Our target is plastocyanin from Pyrinomonas, with this sequence: MNFKLSLASLMLMVSMTAAAMPVQKAPRKKRRTLVANVAMTNFEFKPKELHVKAGTTVVWTDEEGTHQVTSDDGRSFSSPTLNPGQTFRHRFTKTGRYPYYCSFHGGKGGSGMSGVIIVER

We start from this nanobody, numbered sequentially along its chain: QVQLQESGGGLVQPGGSLRLSCAASGDFIELITVGWYRQAPGHQRELVAVKITKRPPEYTESVKGRFTISRDNARKMVYLQMNSLKPEDTAVYYCNAVAKRRRGGVPVPDHYWGQGTQVTVSS

In silico complex, binder last:
């Protein structure tokens, strides 16, 4: 067995990892969860306009009042009723513009308590 | 179709009171949510007060304790009692409602706005 053996091993361990295996890129278990936040407070979505990359999960957090999140198209996303401390999550995978509103304090077309998620490449 | 018409605006001195009224008319089953918004020159329209059916009324922080939203369902009226008025309350006030309509077989909630009524608070 060669000196390359691990004997001085504690001191040479570092070098072993580099040479023989391609330090193949360790497969990064690359599960990066992209998360963006929208607060619901003072009868607003904050930010009102949010830009995210495709694959981002948007988290709406109710900080004050009773709210609900519904996409203008009525089918892309819709939350249950939310109370302070509760959240709603939706992952956006396709690029596009997703206007939405609170069914209690807003309406379609940017009326009242409303916002937009803009999903980019 | 639902129409909202505000009334009761005017000029008042600081510390004074006004009561705004909003008459709802048209073909609807019920008002699910009623509210008041205001817009001062150069500012965005902001929520003032809202009343969701079967829930406590909610107010923006600057009017808590001074303003009271109420409604009379039998008369299809929405009110905003404004007490202890301040110059910063000067704005056009808009009535807002979410109504369930009778049309289309299935009621669909939709938003409606009034034309606005001016409230001016100045010495």

Nothing here comes from a measurement; every structure and every effect on binding is a computed prediction.

Let's begin with R55K and R101V. Judged against the starting design, this mutant's predicted hold on the target is far firmer. The starting nanobody cannot be placed reliably, so we have no old contacts to compare. Now Lys55, in the binder's CDR2 loop, rests against the target's Thr66 and hydrogen-bonds to it, while Val101 in CDR3 makes no lasting contact. We can't divide the credit, and both mutations go into our reference, the best design so far, from which each new mutant is made.

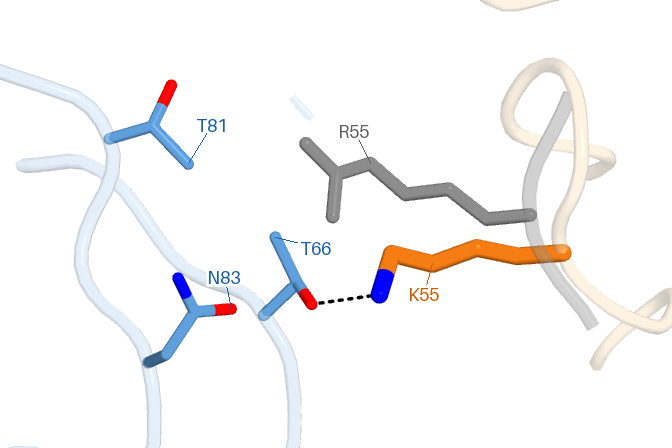
R55K beside the target's Thr66 and Asn83, with the old side chain gray, the new one orange and target residues blue. Throughout, dashed lines are the polar contacts of just the one model drawn; a bond that most other predictions lack is treated as absent in the text.

Given Y59A, V98I and H111Y, predicted binding drops sharply. In the reference, the binder's Tyr59 and Val98 only graze the target's Phe43 and Ser103, respectively, while binder His111 hydrogen-bonds to the Ser103 backbone. Perhaps the larger tyrosine cannot keep that bond, but the mutant has no dependable pose in which to check.

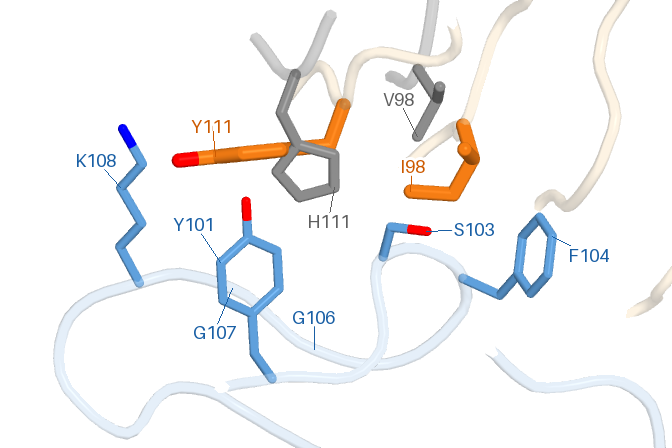
H111Y and V98I, with the target's Tyr101, Ser103 and Phe104.

Once T33R, I52L, Y59E and H111F are made, the modelled interaction is severely undermined. Beforehand, the target's Phe104 lies against binder Ile52 and brushes binder Thr33; afterwards, the binder's placement is uncertain. A phenylalanine side chain at 111 cannot form histidine's hydrogen bond, which may be part of the explanation.

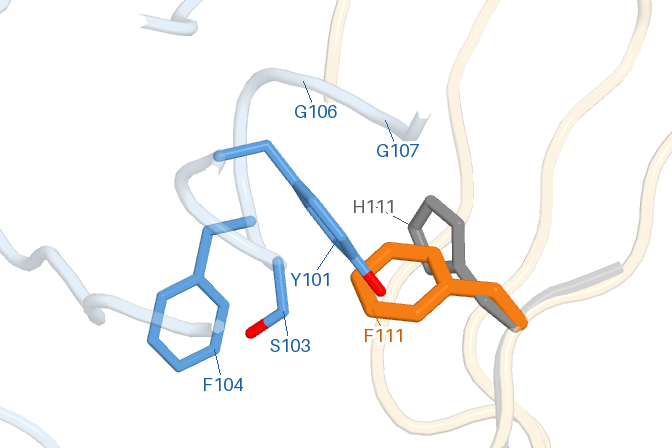
H111F laid onto the reference pose, near the target's Tyr101, Ser103 and Gly106.

Now take I52V and E58Q, both in CDR2. Predicted binding after this pair: greatly reduced, with no trustworthy pose. Valine shortens the side chain that meets the target's Phe104. Glutamine removes the charge from Glu58, which sits against the target's Phe43 and hydrogen-bonds to its His105. Both changes look conservative, so at least one of these positions seems quite particular.

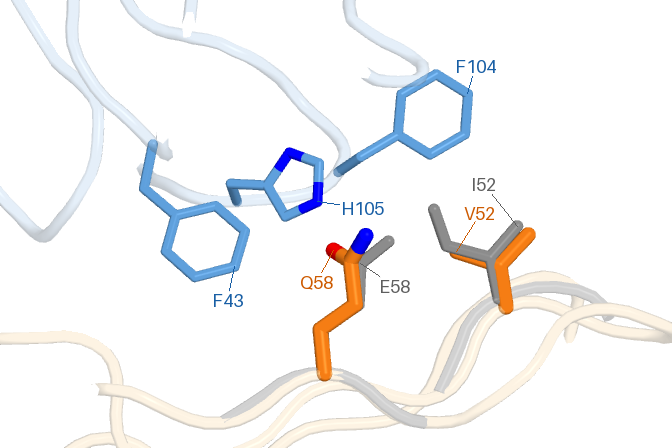
E58Q and I52V laid onto the reference pose, with the target's Phe43, Phe104 and His105.

With L31I, V98L and A99R, the computed hold is far firmer than the reference's. Binder positions 31 and 99 have no consistent contact before or after. But where Val98 only skimmed the target's Ser103, Leu98 settles against both Ser103 and Phe104, and the binder's Pro109 now meets target Thr70 and Ser103. Leucine's longer nonpolar reach is a plausible cause, though it isn't tested alone here. This mutant becomes the reference.

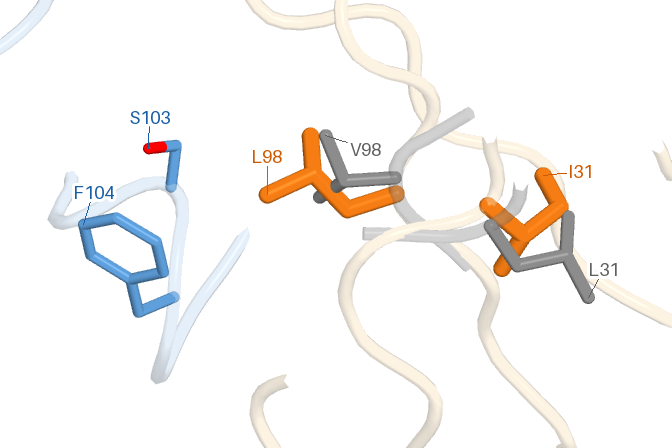
V98L and L31I, shown with the target's Ser103 and Phe104.

Given T33A, K54G, V108L and H111Q, predicted binding rises. The binder's His111 leaned on the target's Tyr101 and Ser103. Gln111 gives up that packing, keeps the hydrogen bond to the Ser103 backbone and also bonds to the backbone of target Gly106. A flexible amide may suit this loop's exposed backbone better than a ring. Binder position 33 still just brushes target Phe104, and binder positions 54 and 108 have no stable partner. Elsewhere, the binder's Ile32 gains contact with Phe104 and its Ile52 with target Thr66, while its Tyr37 loses target Gly112. We carry all four mutations forward in the new reference.

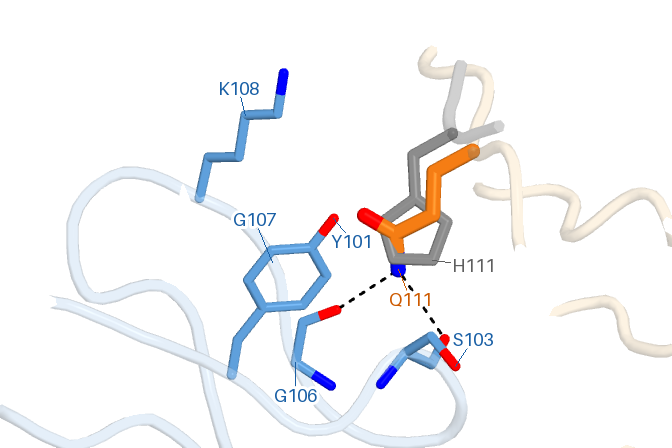
H111Q among the target's Tyr101, Ser103 and Gly106.

Once we make V50T and Q111N, the predicted interaction is badly undermined. Binder Thr50 rests on the target's His105 just as valine did. Asn111, however, loses glutamine's backbone hydrogen bonds and hardly reaches the target's Tyr101 and Ser103. It has the same amide on a chain one carbon shorter, which suggests that length matters here.

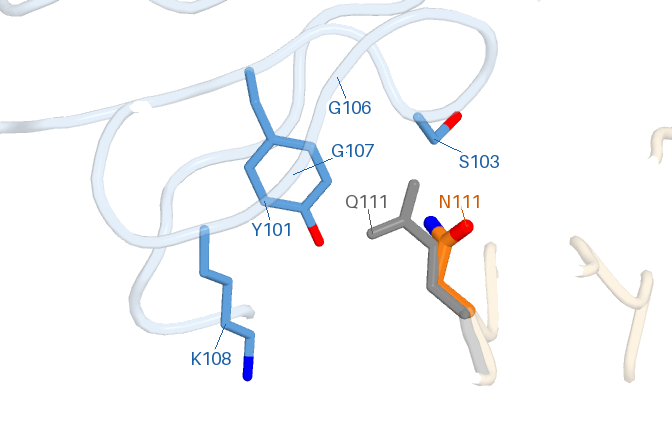
Q111N, with the target's Tyr101, Ser103 and Gly106.

After K55Y and L98V, expected binding is reduced. Binder Tyr55 stays against the target's Thr66, but its hydrogen bond moves to target Asn83. Back at valine, binder position 98 keeps target Ser103 and lets go of Phe104, although the binder's Ala33 closes in on that ring. Either mutation could be responsible.

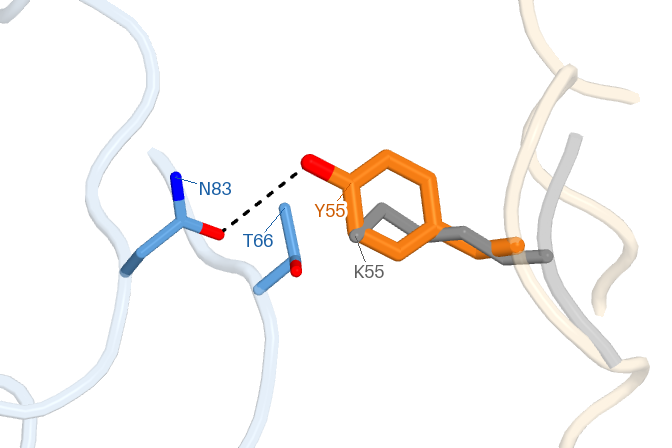
K55Y beside the target's Thr66 and Asn83.

Judged against the reference, the mutant with Y59E and L108W has a predicted hold that is neither firmer nor looser. Glu59 grazes the target's Phe43, as tyrosine did. Trp108, where leucine had no regular contact, spreads across the target's Gly74, Arg75, Phe77 and Ser78. The binder's Arg103 also bonds to the Gly74 backbone, and its Thr60 meets Phe43. The contacts don't explain why all this brings no gain, and we keep the reference.

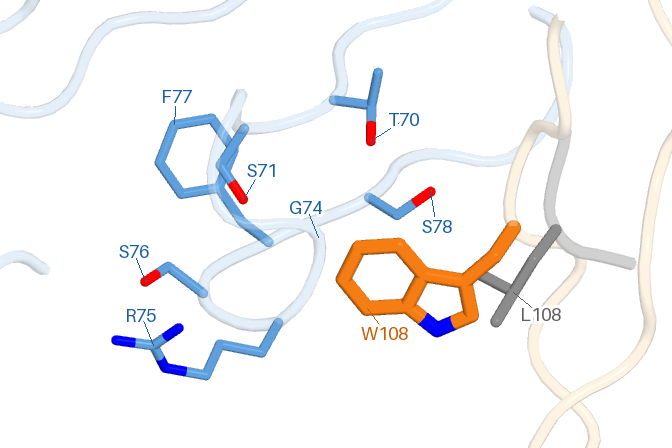
L108W, with the target's Gly74, Arg75, Phe77 and Ser78.

Given L98I, L108F and P109I, all in CDR3, modelled binding drops. Phe108 finds the target's Gly74, Arg75 and Ser78, while Ile109 trades proline's contact with target Ser103 for Gln68 and bonds through its own backbone to Ser78. The binder's Ala33 and Gln111 gain packing too. But its Ile98 loses target Phe104, and its Val50 loses target His105, so contacts at the edge may be poor compensation for those at the centre.

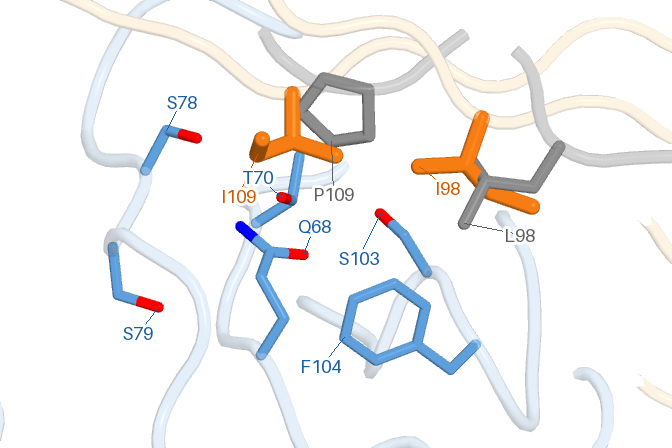
P109I and L98I, with the target's Gln68, Ser78, Ser103 and Phe104.

Once I29S, K55Y, K100M and Q111H are in place, the computed interaction is greatly weakened. Binder position 29 stays out of the interface, and Met100 picks up only a glancing touch on target Ser103. The likelier costs are polar: Tyr55 lacks lysine's hydrogen bond to the target's Thr66, and His111 keeps the bond to Ser103 but loses the one to target Gly106.

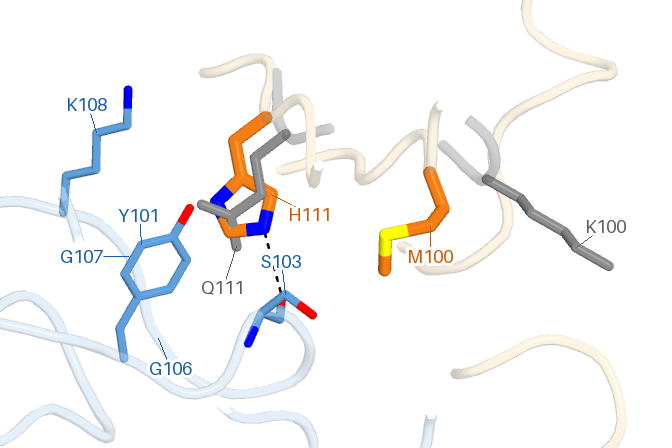
Q111H and K100M near the target's Tyr101, Ser103 and Gly106.

Next come Y59S, L98A and P109I. Predicted binding: essentially unchanged. Ser59 still skims the target's Phe43, and little Ala98 gives up leucine's packing, scarcely reaching target Ser103. This time, though, Ile109 covers the target's Gln68, Ser103 and Phe104, so it may be filling in for the leucine. The binder's Ala33 also gains Phe104, its Thr60 gains Phe43, and its Lys55 bonds to target Asn83. The reference stays.

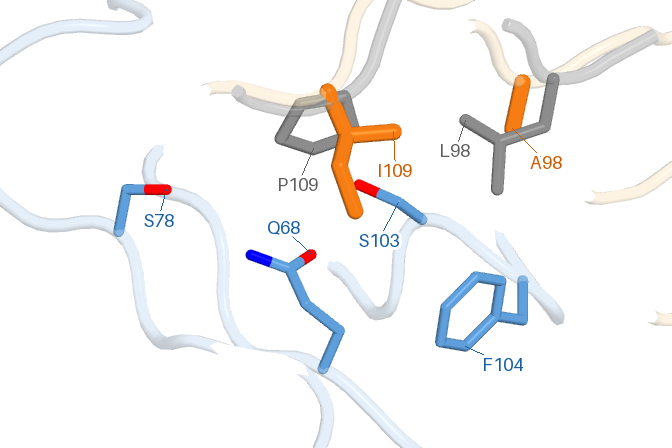
P109I and L98A, with the target's Gln68, Ser103 and Phe104.

With V50K, Y59A, L98V and P109F, the modelled hold is looser than the reference's. Lys50 keeps target His105 and adds packing and a hydrogen bond to the backbone at target Phe104. Phe109 adds target Gln68, Ala59 remains marginal, and the binder's Ala33 and Thr60 gain contacts. Against that, Val98 loses Phe104, and binder Lys55 loses its bond to target Thr66. Those losses may outweigh the gains.

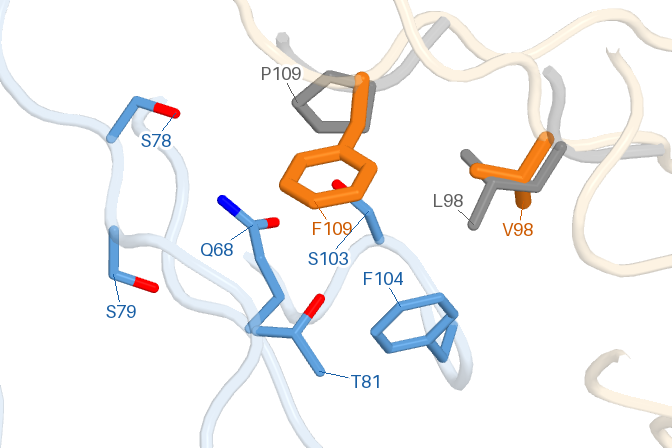
P109F and L98V, with the target's Gln68, Ser103 and Phe104.

Given I32L, Y59R and L108H, predicted binding stays about level, and we adopt none of them. In CDR1, Leu32 eases away from the target's Phe104. Arg59 touches target Phe43 as lightly as tyrosine did, and His108 just reaches target Gly74 and Ser78. The binder's Lys55 loses its packing on target Thr66 but retains the hydrogen bond, which may be the more useful part.

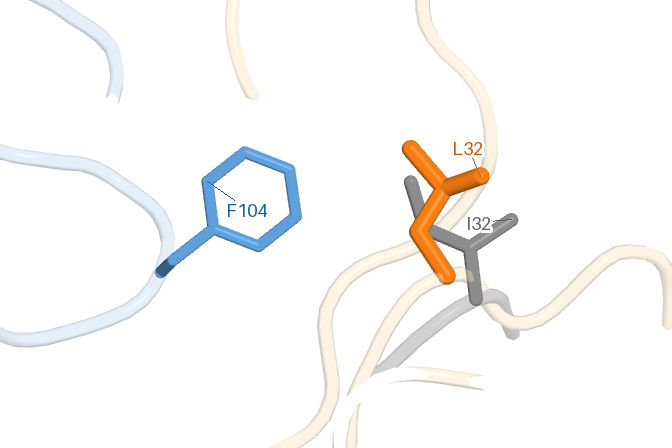
I32L beside the target's Phe104.

Once A33S, E58G, Y59E and L98I are made, the expected interaction is severely undermined. Ser33 sits closer against target Phe104, and Ile98 here preserves leucine's contacts. But Gly58 has no side chain to lie on the target's Phe43 or bond to its His105, and Glu59 next door only grazes Phe43. Binder Lys55 also loses its bond to target Thr66. It looks as though the carboxylate is needed at 58 specifically.

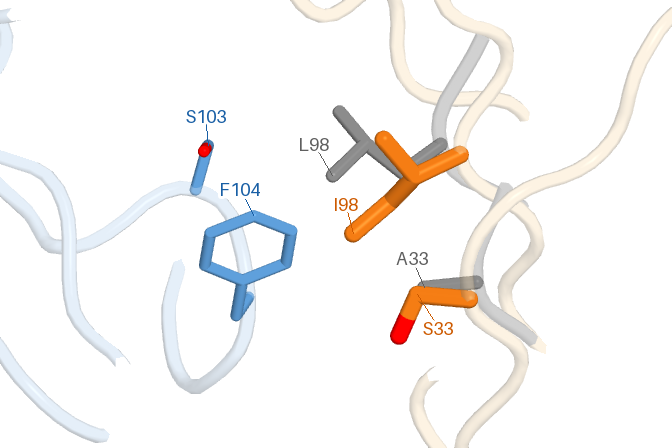
L98I and A33S, with the target's Ser103 and Phe104.

After K55Y and Q111H, now as a pair alone, predicted binding is greatly reduced. Tyr55 again touches target Thr66 without a hydrogen bond, and His111 this time keeps target Gly106 but loses Ser103. The binder's Ile32 comes off target Phe104, and its Tyr37 loses target His105 and the bond to Gly106, though its Glu58 gains a bond to the Thr66 backbone. Histidine apparently cannot span this loop as glutamine does, but the tyrosine may share the blame.

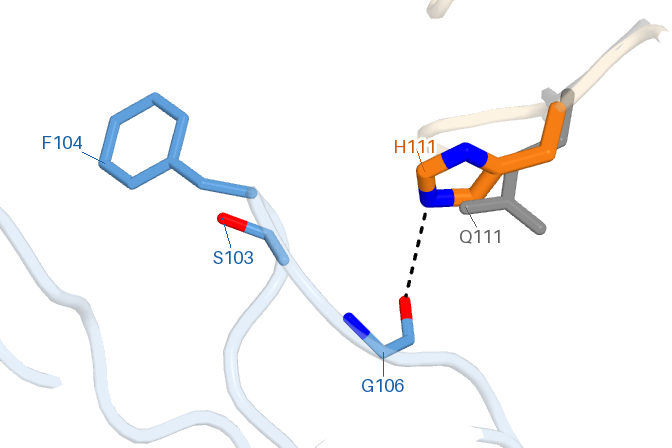
Q111H, with the old binder laid onto the new pose by the target's Ser103, Phe104 and Gly106.

With I32V, I52R, E58V and L108Y, the predicted hold is far looser than the reference's, and no reliable pose emerges. The binder's Ile32 and Ile52 both lay against target Phe104, while its Leu108 had no settled contact. Arg52 would bring bulk and charge to that nonpolar ring, and Val58 cannot make glutamate's hydrogen bond to target His105. Either might be enough.

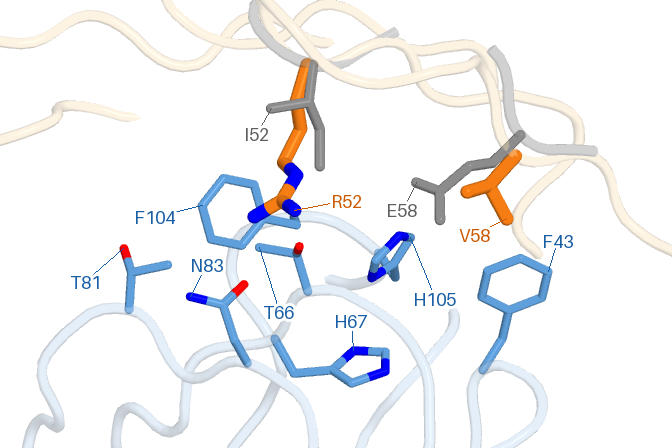
I52R and E58V laid onto the reference pose, with the target's Phe43, Thr66, Phe104 and His105.

Given E58N and P109T, computed binding drops steeply, and again the binder can't be placed with confidence. Asparagine is shorter than glutamate and uncharged, so it may miss the target's Phe43 and His105. Replacing Pro109, which rested on target Ser103, could also loosen CDR3.

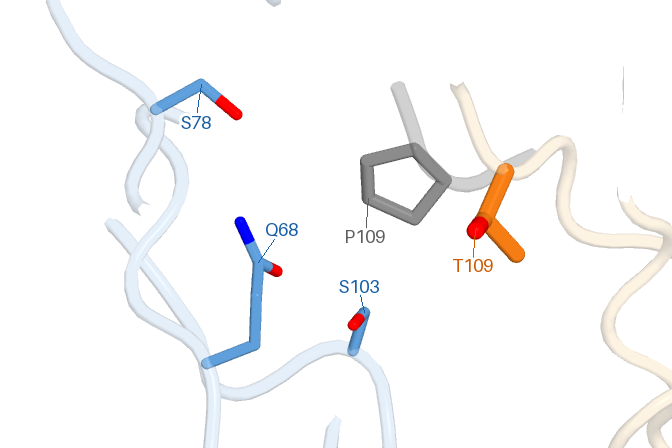
P109T laid onto the reference pose, near the target's Gln68, Ser78 and Ser103.

So the best design overall carries L31I, T33A, K54G, R55K, V98L, A99R, R101V, V108L and H111Q. It is predicted to bind far better than the start, through a confidently modelled interface. Here is its sequence: QVQLQESGGGLVQPGGSLRLSCAASGDFIEIIAVGWYRQAPGHQRELVAVKITGKPPEYTESVKGRFTISRDNARKMVYLQMNSLKPEDTAVYYCNALRKVRRGGVPLPDQYWGQGTQVTVSS

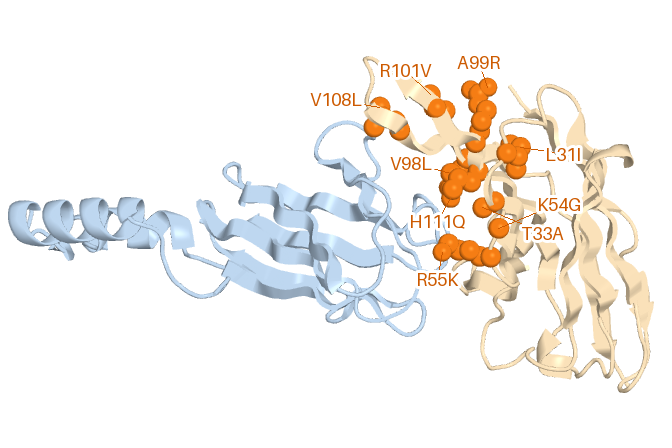
The whole final complex, with the target pale blue, the binder pale orange and side chains that differ from the start as orange spheres.

What does this target want? Remembering that these mutations all came in groups, we can say that the predictions favor nonpolar side chains around the target's Ser103, Phe104 and His105, supplied by the binder's Ile32, Val50, Ile52, Leu98 and Pro109. They also favor well-placed hydrogen bonds: lysine at 55 to target Thr66, glutamate at 58 to His105, and glutamine at 111 to the target backbone at Ser103 and Gly106. The binder's unmutated framework completes the surface, with Tyr37 on the target's His105 and Gly106, Leu47 on its Phe43 and His105, and Gln44 and Arg45 along its Gly110 to Gly112 stretch.

The predictions argue against replacing the binder's Ile52 or Glu58, against tyrosine at 55, and against a ring or a shorter amide at 111. Giving up Leu98 is tolerated only in the mutant where Ile109 takes over its contacts. Binder positions 59 and 108 accept varied side chains, but extra contact at 108 brings no predicted gain. The favored binder keeps its hold on the loop around the target's Phe104, with its hydrogen bonds intact.